# Designing a nanobody against a Caballeronia rhamnogalacturonan lyase domain-containing protein

A site that mixes aromatic rings with charged side chains poses a double problem: a binder must cover nonpolar surface while compensating any polar group it removes from water. Such a site occurs on a rhamnogalacturonan lyase domain-containing protein from Caballeronia, here the target of a 119-residue nanobody.

Target sequence, possibly one domain of the protein: MPGSVPIRMADPYRHGGHCSLDLVNGQPAPVGRLRVNRQARLEVAGWAFNDVRMPDETNFVLGTSAVQYRAPVARRTSRPDVAEYFKIASLVDSGYDGDFSLSNVPDGTYDVYILMRIKTAVTMCHLRRKLQVTSE

Starting nanobody: QVQLQESGGGLVQAGGSLRLSCAASGSIDDNFILGWYRQAPGKLRELVAAIFYDGSTIYADSVKGRFTISRDNAKNTVYLQMNSLKAEDTAVYYCNAVVLSIGGTIDYWGQGTQVTVSS

All structures and binding effects described here are computed, not measured. Residues are numbered sequentially along each chain rather than by an antibody scheme. Each candidate is made from, and compared with, the current lead, initially the starting nanobody.

1. D30E lengthens the binder's Asp30 in CDR1, which rests against target Arg128 and forms a backbone hydrogen bond with it. The variant is predicted to bind better and becomes the current lead. Glu30 only grazes target Val31 and Arg128, so its contacts do not explain the gain.

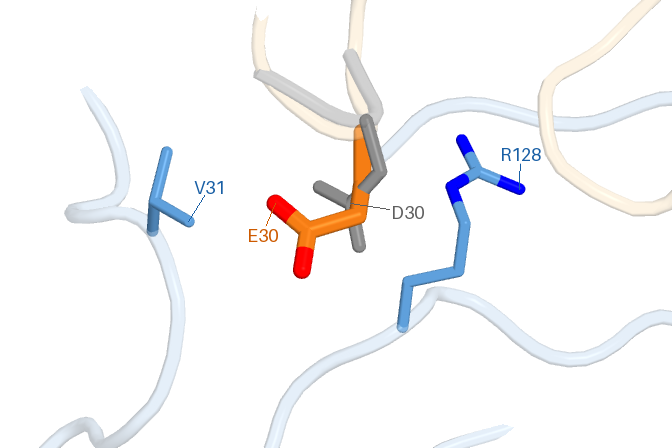
D30E near target Val31 and Arg128, with the old side chain gray, the new one orange and target residues blue. Dashes in these pictures mark polar contacts in a single prediction; the description keeps to bonds found in a majority of the models.

2. N31D puts a negative charge at CDR1 position 31, where asparagine hydrogen-bonds to target Arg129. Relative to the current lead, this makes a poorer predicted binder, and the change is dropped. Asp31 does form a salt bridge with Arg129, and binder Asn96 now lies against target Tyr85. In this setting, the ion pair may not repay the cost of partly desolvating a carboxylate.

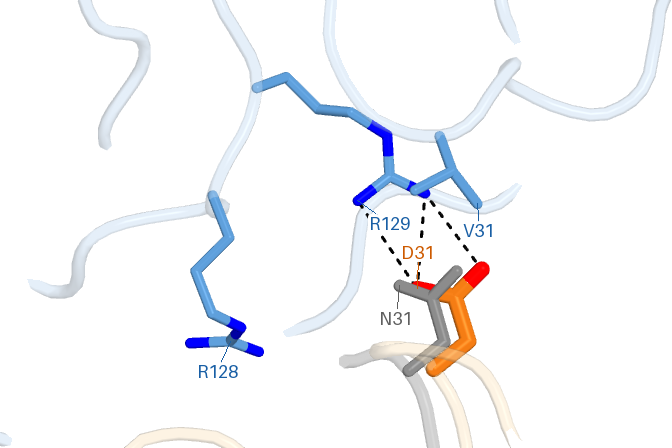
N31D with target Val31, Arg128 and Arg129.

3. I102D replaces Ile102 in CDR3, which contacts target Asp22, Leu23 and Ala45 and makes a backbone hydrogen bond to Asp22. The computed effect on binding is strongly unfavorable, so isoleucine stays. No reliable bound arrangement emerges. A carboxylate here would plausibly sacrifice nonpolar contact while repelling Asp22.

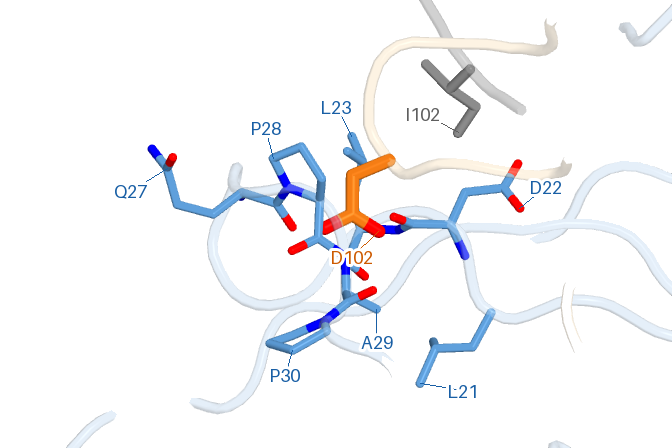
I102D overlaid on the earlier design's pose, near target Asp22, Leu23 and Pro28.

4. G104R adds a long cationic side chain at Gly104 in CDR3, which has no persistent contact with the target. The change is expected to leave the binder about equally potent and is not retained. Arg104 reaches target Pro28, but this peripheral contact seems to be worth little.

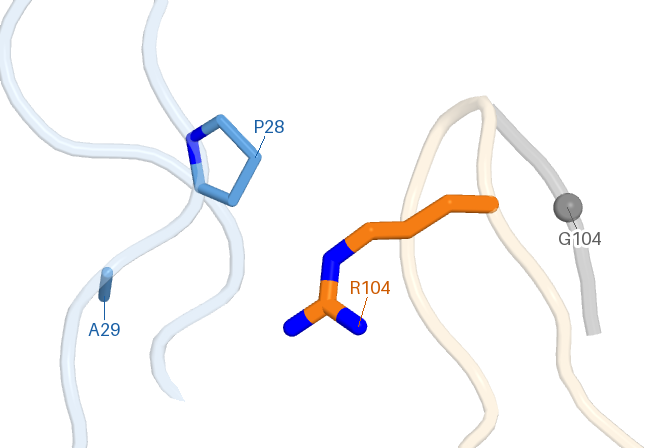
G104R with target Pro28 and Ala29.

5. I33Q and L100P alter CDR1 and CDR3 together. Binder Ile33 touches target Trp47, while Leu100 sits among target Trp47, Val82, Tyr85 and Phe86, with a backbone hydrogen bond to Trp47. With both included, the binder is predicted to fall far short of the current lead, and neither is kept. Its placement becomes uncertain. Glutamine brings polarity to an aromatic surface, and proline restricts the backbone and removes its amide hydrogen, so either could be responsible.

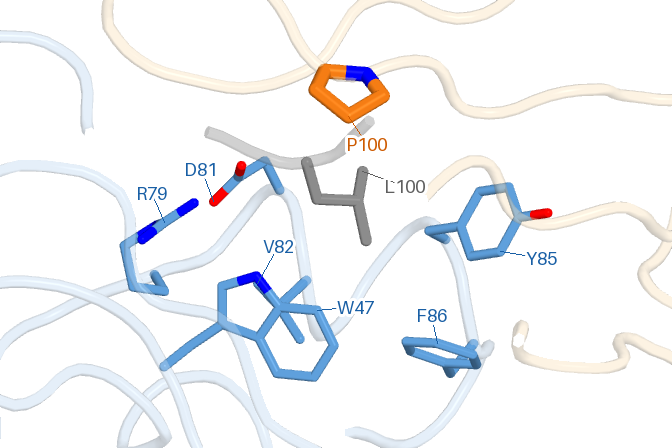
L100P overlaid on the earlier design's pose, among target Trp47, Val82, Tyr85 and Phe86.

6. N31D is paired with F52Y in CDR2. Binder Asn31 hydrogen-bonds to target Arg129, and Phe52 lies against target His18, Trp47 and Phe86. The pair greatly weakens predicted binding and is discarded. The complex cannot be modelled with confidence. Because N31D alone costs less, the tyrosine probably adds to the damage, perhaps by burying a hydroxyl without a partner.

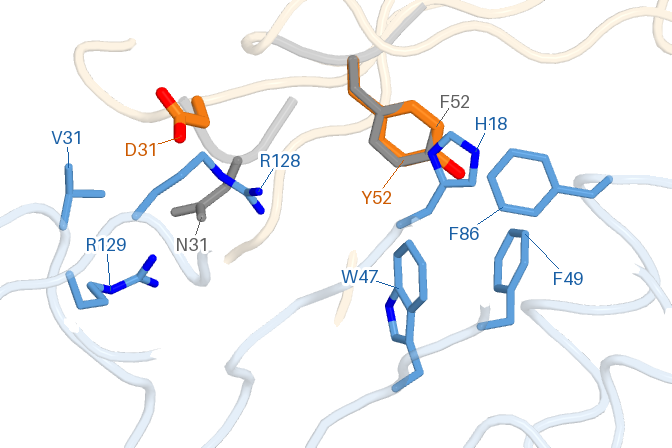
F52Y and N31D overlaid on the earlier design's pose, with target His18, Trp47, Phe86 and Arg129.

7. G35F installs a ring at Gly35 in CDR1, which only brushes target Tyr85. The variant binds better in the prediction and becomes the current lead. Phe35 meets both Tyr85 and Phe86 of the target, apparently filling space that glycine leaves empty. Binder Ile33, Leu47 and Leu100 gain contacts with target Phe86, Lys87 and Asp81, respectively, although Tyr85 loses its packing with binder Tyr37 and its hydrogen bond with binder Asn96.

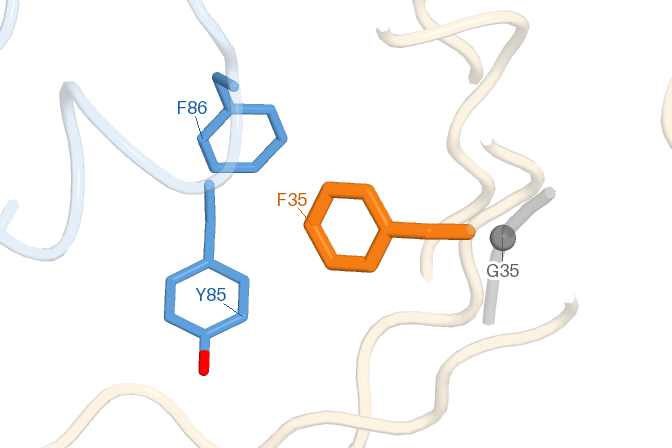
G35F with target Tyr85 and Phe86.

8. D107L removes the carboxylate of Asp107 in CDR3, a hydrogen-bond partner of target Tyr85. Relative to the current lead, the predicted result is a far poorer binder, and aspartate is retained. No dependable binding geometry is found. Leucine cannot accept a hydrogen bond, which may leave the tyrosine hydroxyl unsatisfied.

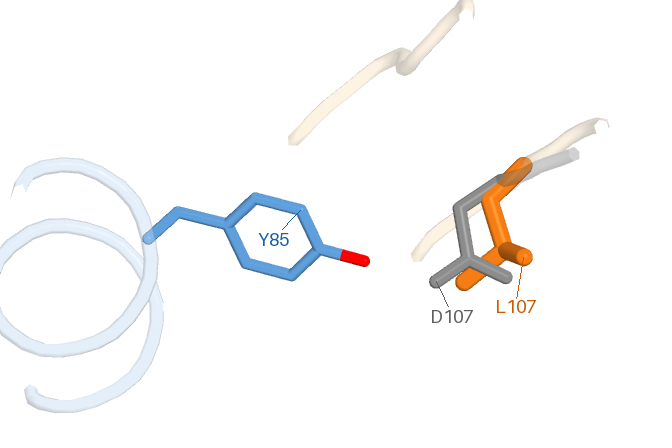
D107L with target Tyr85.

9. S101R enlarges Ser101 in CDR3, which touches target Asp22. The computed effect is roughly neutral, and serine stays. Arg101 also touches Asp22 but forms no salt bridge, while binder Ile33 loses contact with target Phe86. Bringing opposite charges near each other is apparently not enough here.

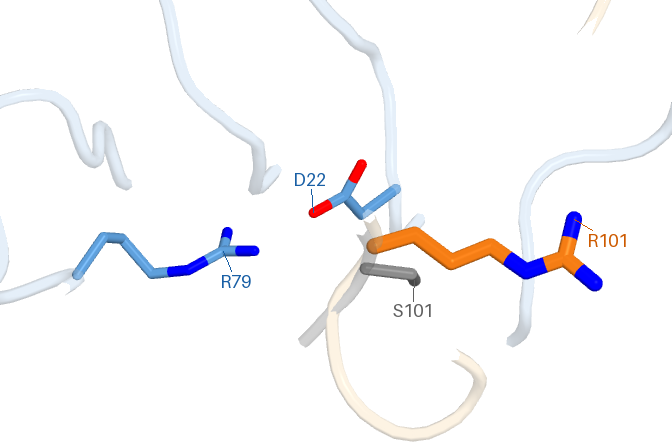
S101R with target Asp22 and Arg79.

10. F35W and F52Y modify two binder rings: Phe35, against target Tyr85 and Phe86, and Phe52, against target His18, Trp47 and Phe86. Together they are expected to render the binder much less potent, and both are rejected. The binding mode is unresolved. These spaces may not accept larger, more polar rings, although neither change is tested alone.

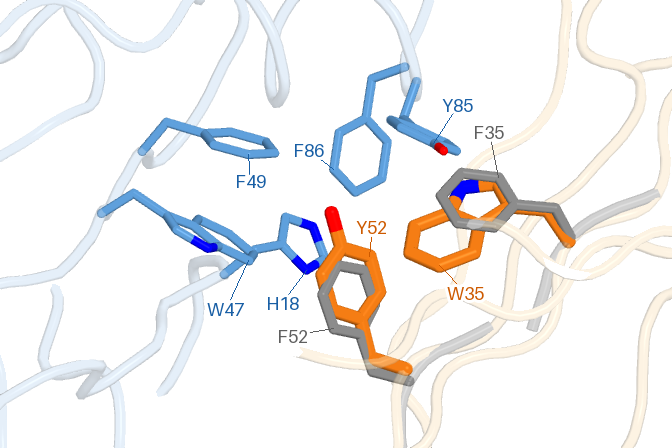
F52Y and F35W overlaid on the earlier design's pose, with target His18, Trp47, Tyr85 and Phe86.

11. I102R and D107W both fall in CDR3. Ile102 contacts target Asp22, Leu23 and Ala45, and Asp107 hydrogen-bonds to target Tyr85. Carrying both, the binder is predicted to underperform the current lead by a wide margin, so neither advances. No convincing complex results. Lost nonpolar packing and a lost hydrogen-bond acceptor are both plausible causes, consistent with the single changes at these positions.

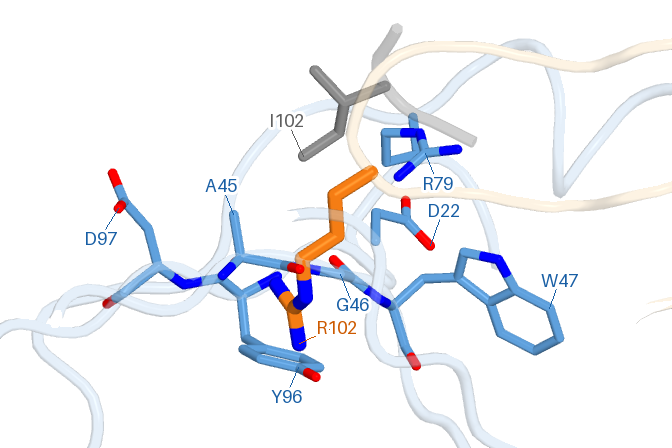
I102R overlaid on the earlier design's pose, near target Asp22, Ala45, Trp47 and Arg79.

12. F35G removes the binder ring that meets target Tyr85 and Phe86, while I106L alters a CDR3 residue with no lasting target contact. The pair weakens modelled binding and is set aside. Leu106 likewise stays clear of the target, and Gly35 scarcely reaches Tyr85. Binder Tyr37 and Asn96 recover their earlier interactions with Tyr85, but contacts with target Val31, Asp81 and Lys87 disappear. This largely reverses candidate 7, pointing to the missing ring.

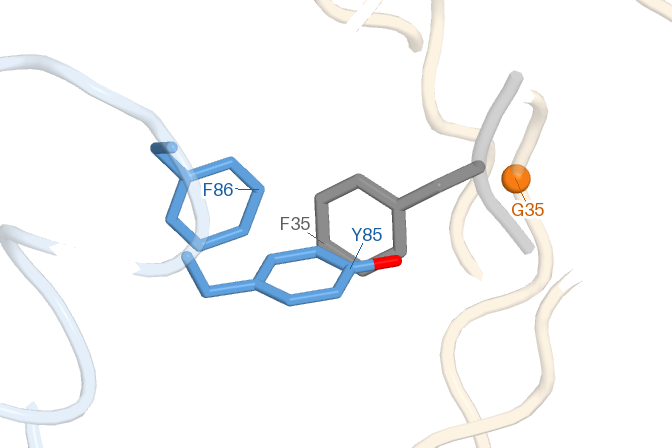
F35G with target Tyr85 and Phe86.

13. I58L moves the branch point of Ile58 in CDR2, which contacts target His18, Phe49 and Phe86. The variant is predicted to bind about equally well, and the current lead stands. Leu58 reaches the same residues, suggesting that nonpolar bulk matters more here than exact shape.

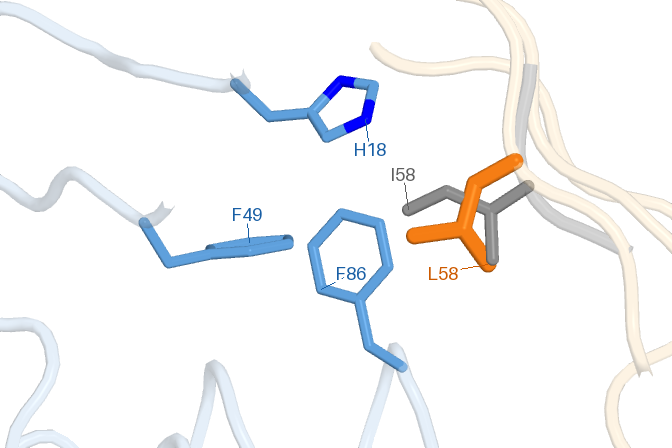
I58L with target His18, Phe49 and Phe86.

14. N31D and G104R are now combined. Binder Asn31 hydrogen-bonds to target Arg129, whereas Gly104 has no regular partner. Relative to the current lead, they make a better predicted binder, and both are carried forward. Asp31 forms salt bridges with target Arg128 and Arg129, although binder Arg104 sits near the like-charged Arg129 and binder Glu30 loses contact with target Val31. Engaging both arginines may explain the contrast with candidate 2. However, Phe35 is also present now, and neither change helped alone earlier, so the gain cannot be assigned to either one.

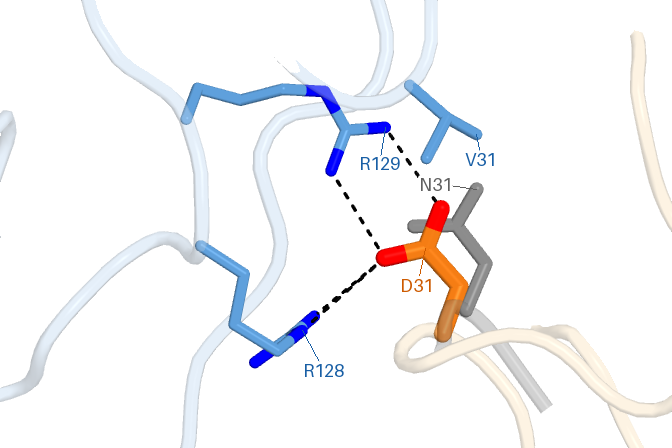
N31D beside target Val31, Arg128 and Arg129.

15. F35I substitutes a branched aliphatic side chain for the binder ring lying against target Tyr85 and Phe86. The computed verdict is strongly unfavorable, and phenylalanine remains. Ile35 holds no consistent contact with the target. Hydrophobicity alone seems insufficient: isoleucine lacks the ring's reach and flat face, and its branching may crowd its neighbors.

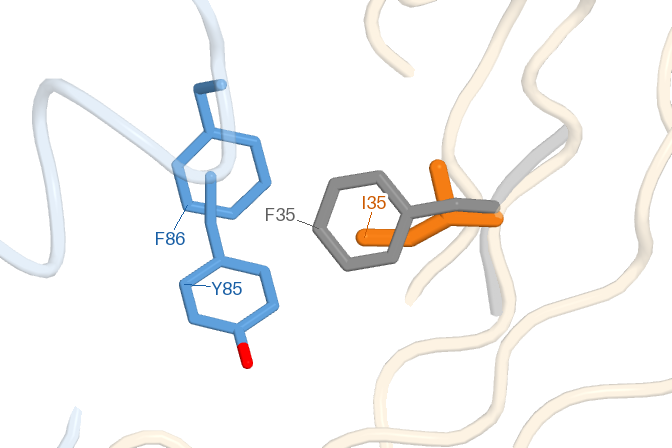
F35I with target Tyr85 and Phe86.

16. L100V shortens Leu100 in CDR3, which now contacts target Trp47, Val82 and Tyr85. The binder is expected to remain about as potent, and the change is not adopted. Val100 gives up packing against Trp47 but preserves the backbone hydrogen bond to it, along with the Val82 and Tyr85 contacts. Those interactions appear to suffice.

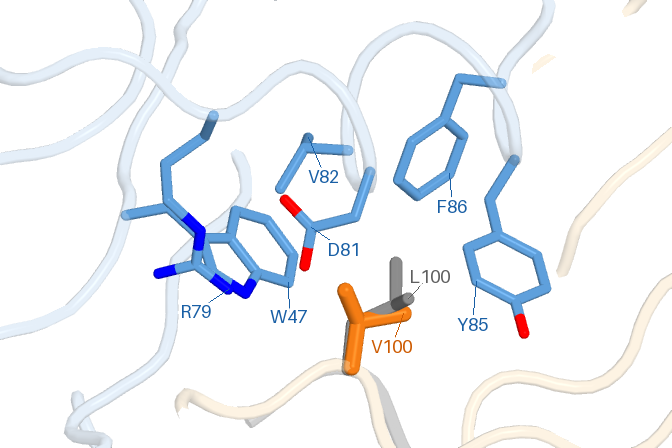
L100V among target Trp47, Val82, Tyr85 and Phe86.

17. F35N and V98F remove a ring from CDR1 and add one to CDR3. Phe35 touches target Tyr85 and Phe86, and Val98 touches Tyr85. With both changes present, the binder is predicted to trail far behind the current lead, and neither is kept. Asn35 hydrogen-bonds to Tyr85 and Phe98 rests against it, but binder Asp107 loses its bond to that tyrosine. Binder Ile33 and Leu47 also part from target Phe86 and Lys87, respectively. The new interactions apparently cannot replace those lost, though the two changes are not separated.

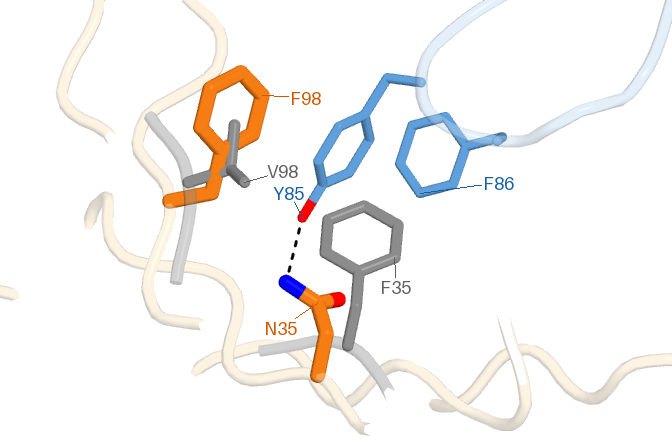
F35N and V98F with target Tyr85 and Phe86.

18. I33T and L100Y replace two aliphatic binder residues. Ile33 contacts target Trp47 and Phe86, and Leu100 contacts target Trp47, Val82 and Tyr85. The pair sharply weakens predicted binding and is dropped. The nanobody cannot be reliably positioned on the target. Threonine may cover the rings too poorly, tyrosine may be too bulky, or both.

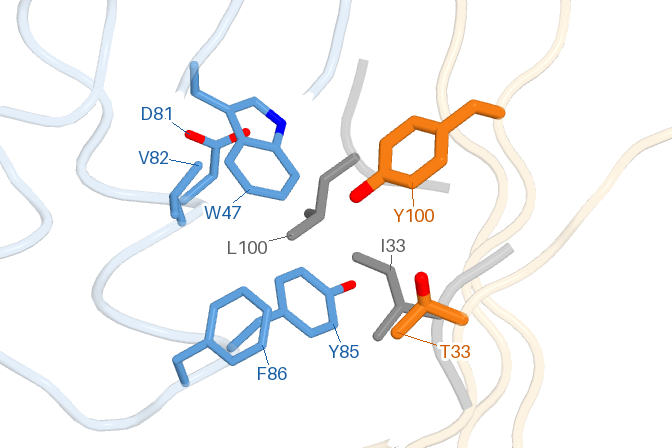
L100Y and I33T overlaid on the earlier design's pose, with target Trp47, Val82, Tyr85 and Phe86.

The best design overall is candidate 14, which carries D30E, N31D, G35F and G104R. It is predicted to bind far better than the starting nanobody, and its interface is modelled with confidence.

Final sequence: QVQLQESGGGLVQAGGSLRLSCAASGSIDEDFILFWYRQAPGKLRELVAAIFYDGSTIYADSVKGRFTISRDNAKNTVYLQMNSLKAEDTAVYYCNAVVLSIGRTIDYWGQGTQVTVSS

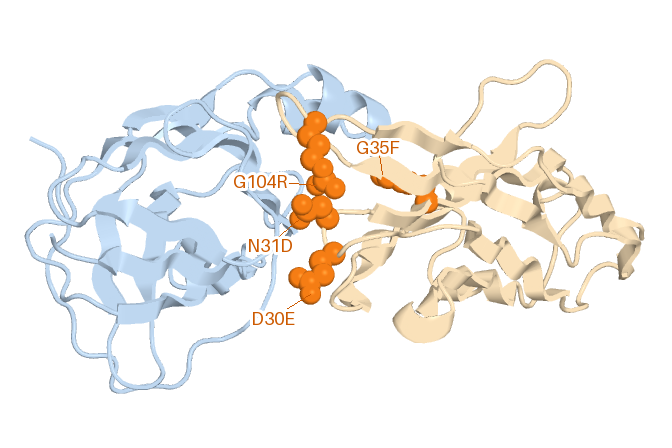
The whole final complex, with the target pale blue, the binder pale orange and side chains that differ from the start as orange spheres.

The predictions favor a closely fitted nonpolar surface over target His18, Trp47, Phe49, Tyr85 and Phe86. The binder supplies it through phenylalanines at 35 and 52 and aliphatic residues at 33, 58, 98 and 100. Phenylalanine is the best residue tried at 35, whereas 58 accepts isoleucine or leucine and 100 accepts leucine or valine. Binder Ile102 extends the nonpolar contact to target Leu23.

Around this core, the favored design keeps backbone hydrogen bonds from binder positions 100 and 102 to target Trp47 and Asp22, and an acceptor, Asp107, for target Tyr85. Binder Glu30 and Asp31 face target Arg128 and Arg129, although Asp31 is favored only in the design that also has Phe35 and Arg104.

The predictions argue against charge at binder position 102, nonpolar replacements for Asp107 and giving up the ring at 35. Tyrosine at 52, tryptophan at 35, phenylalanine at 98, polar residues at 33, and proline or tyrosine at 100 also merit caution, though the evidence against each comes only from paired changes.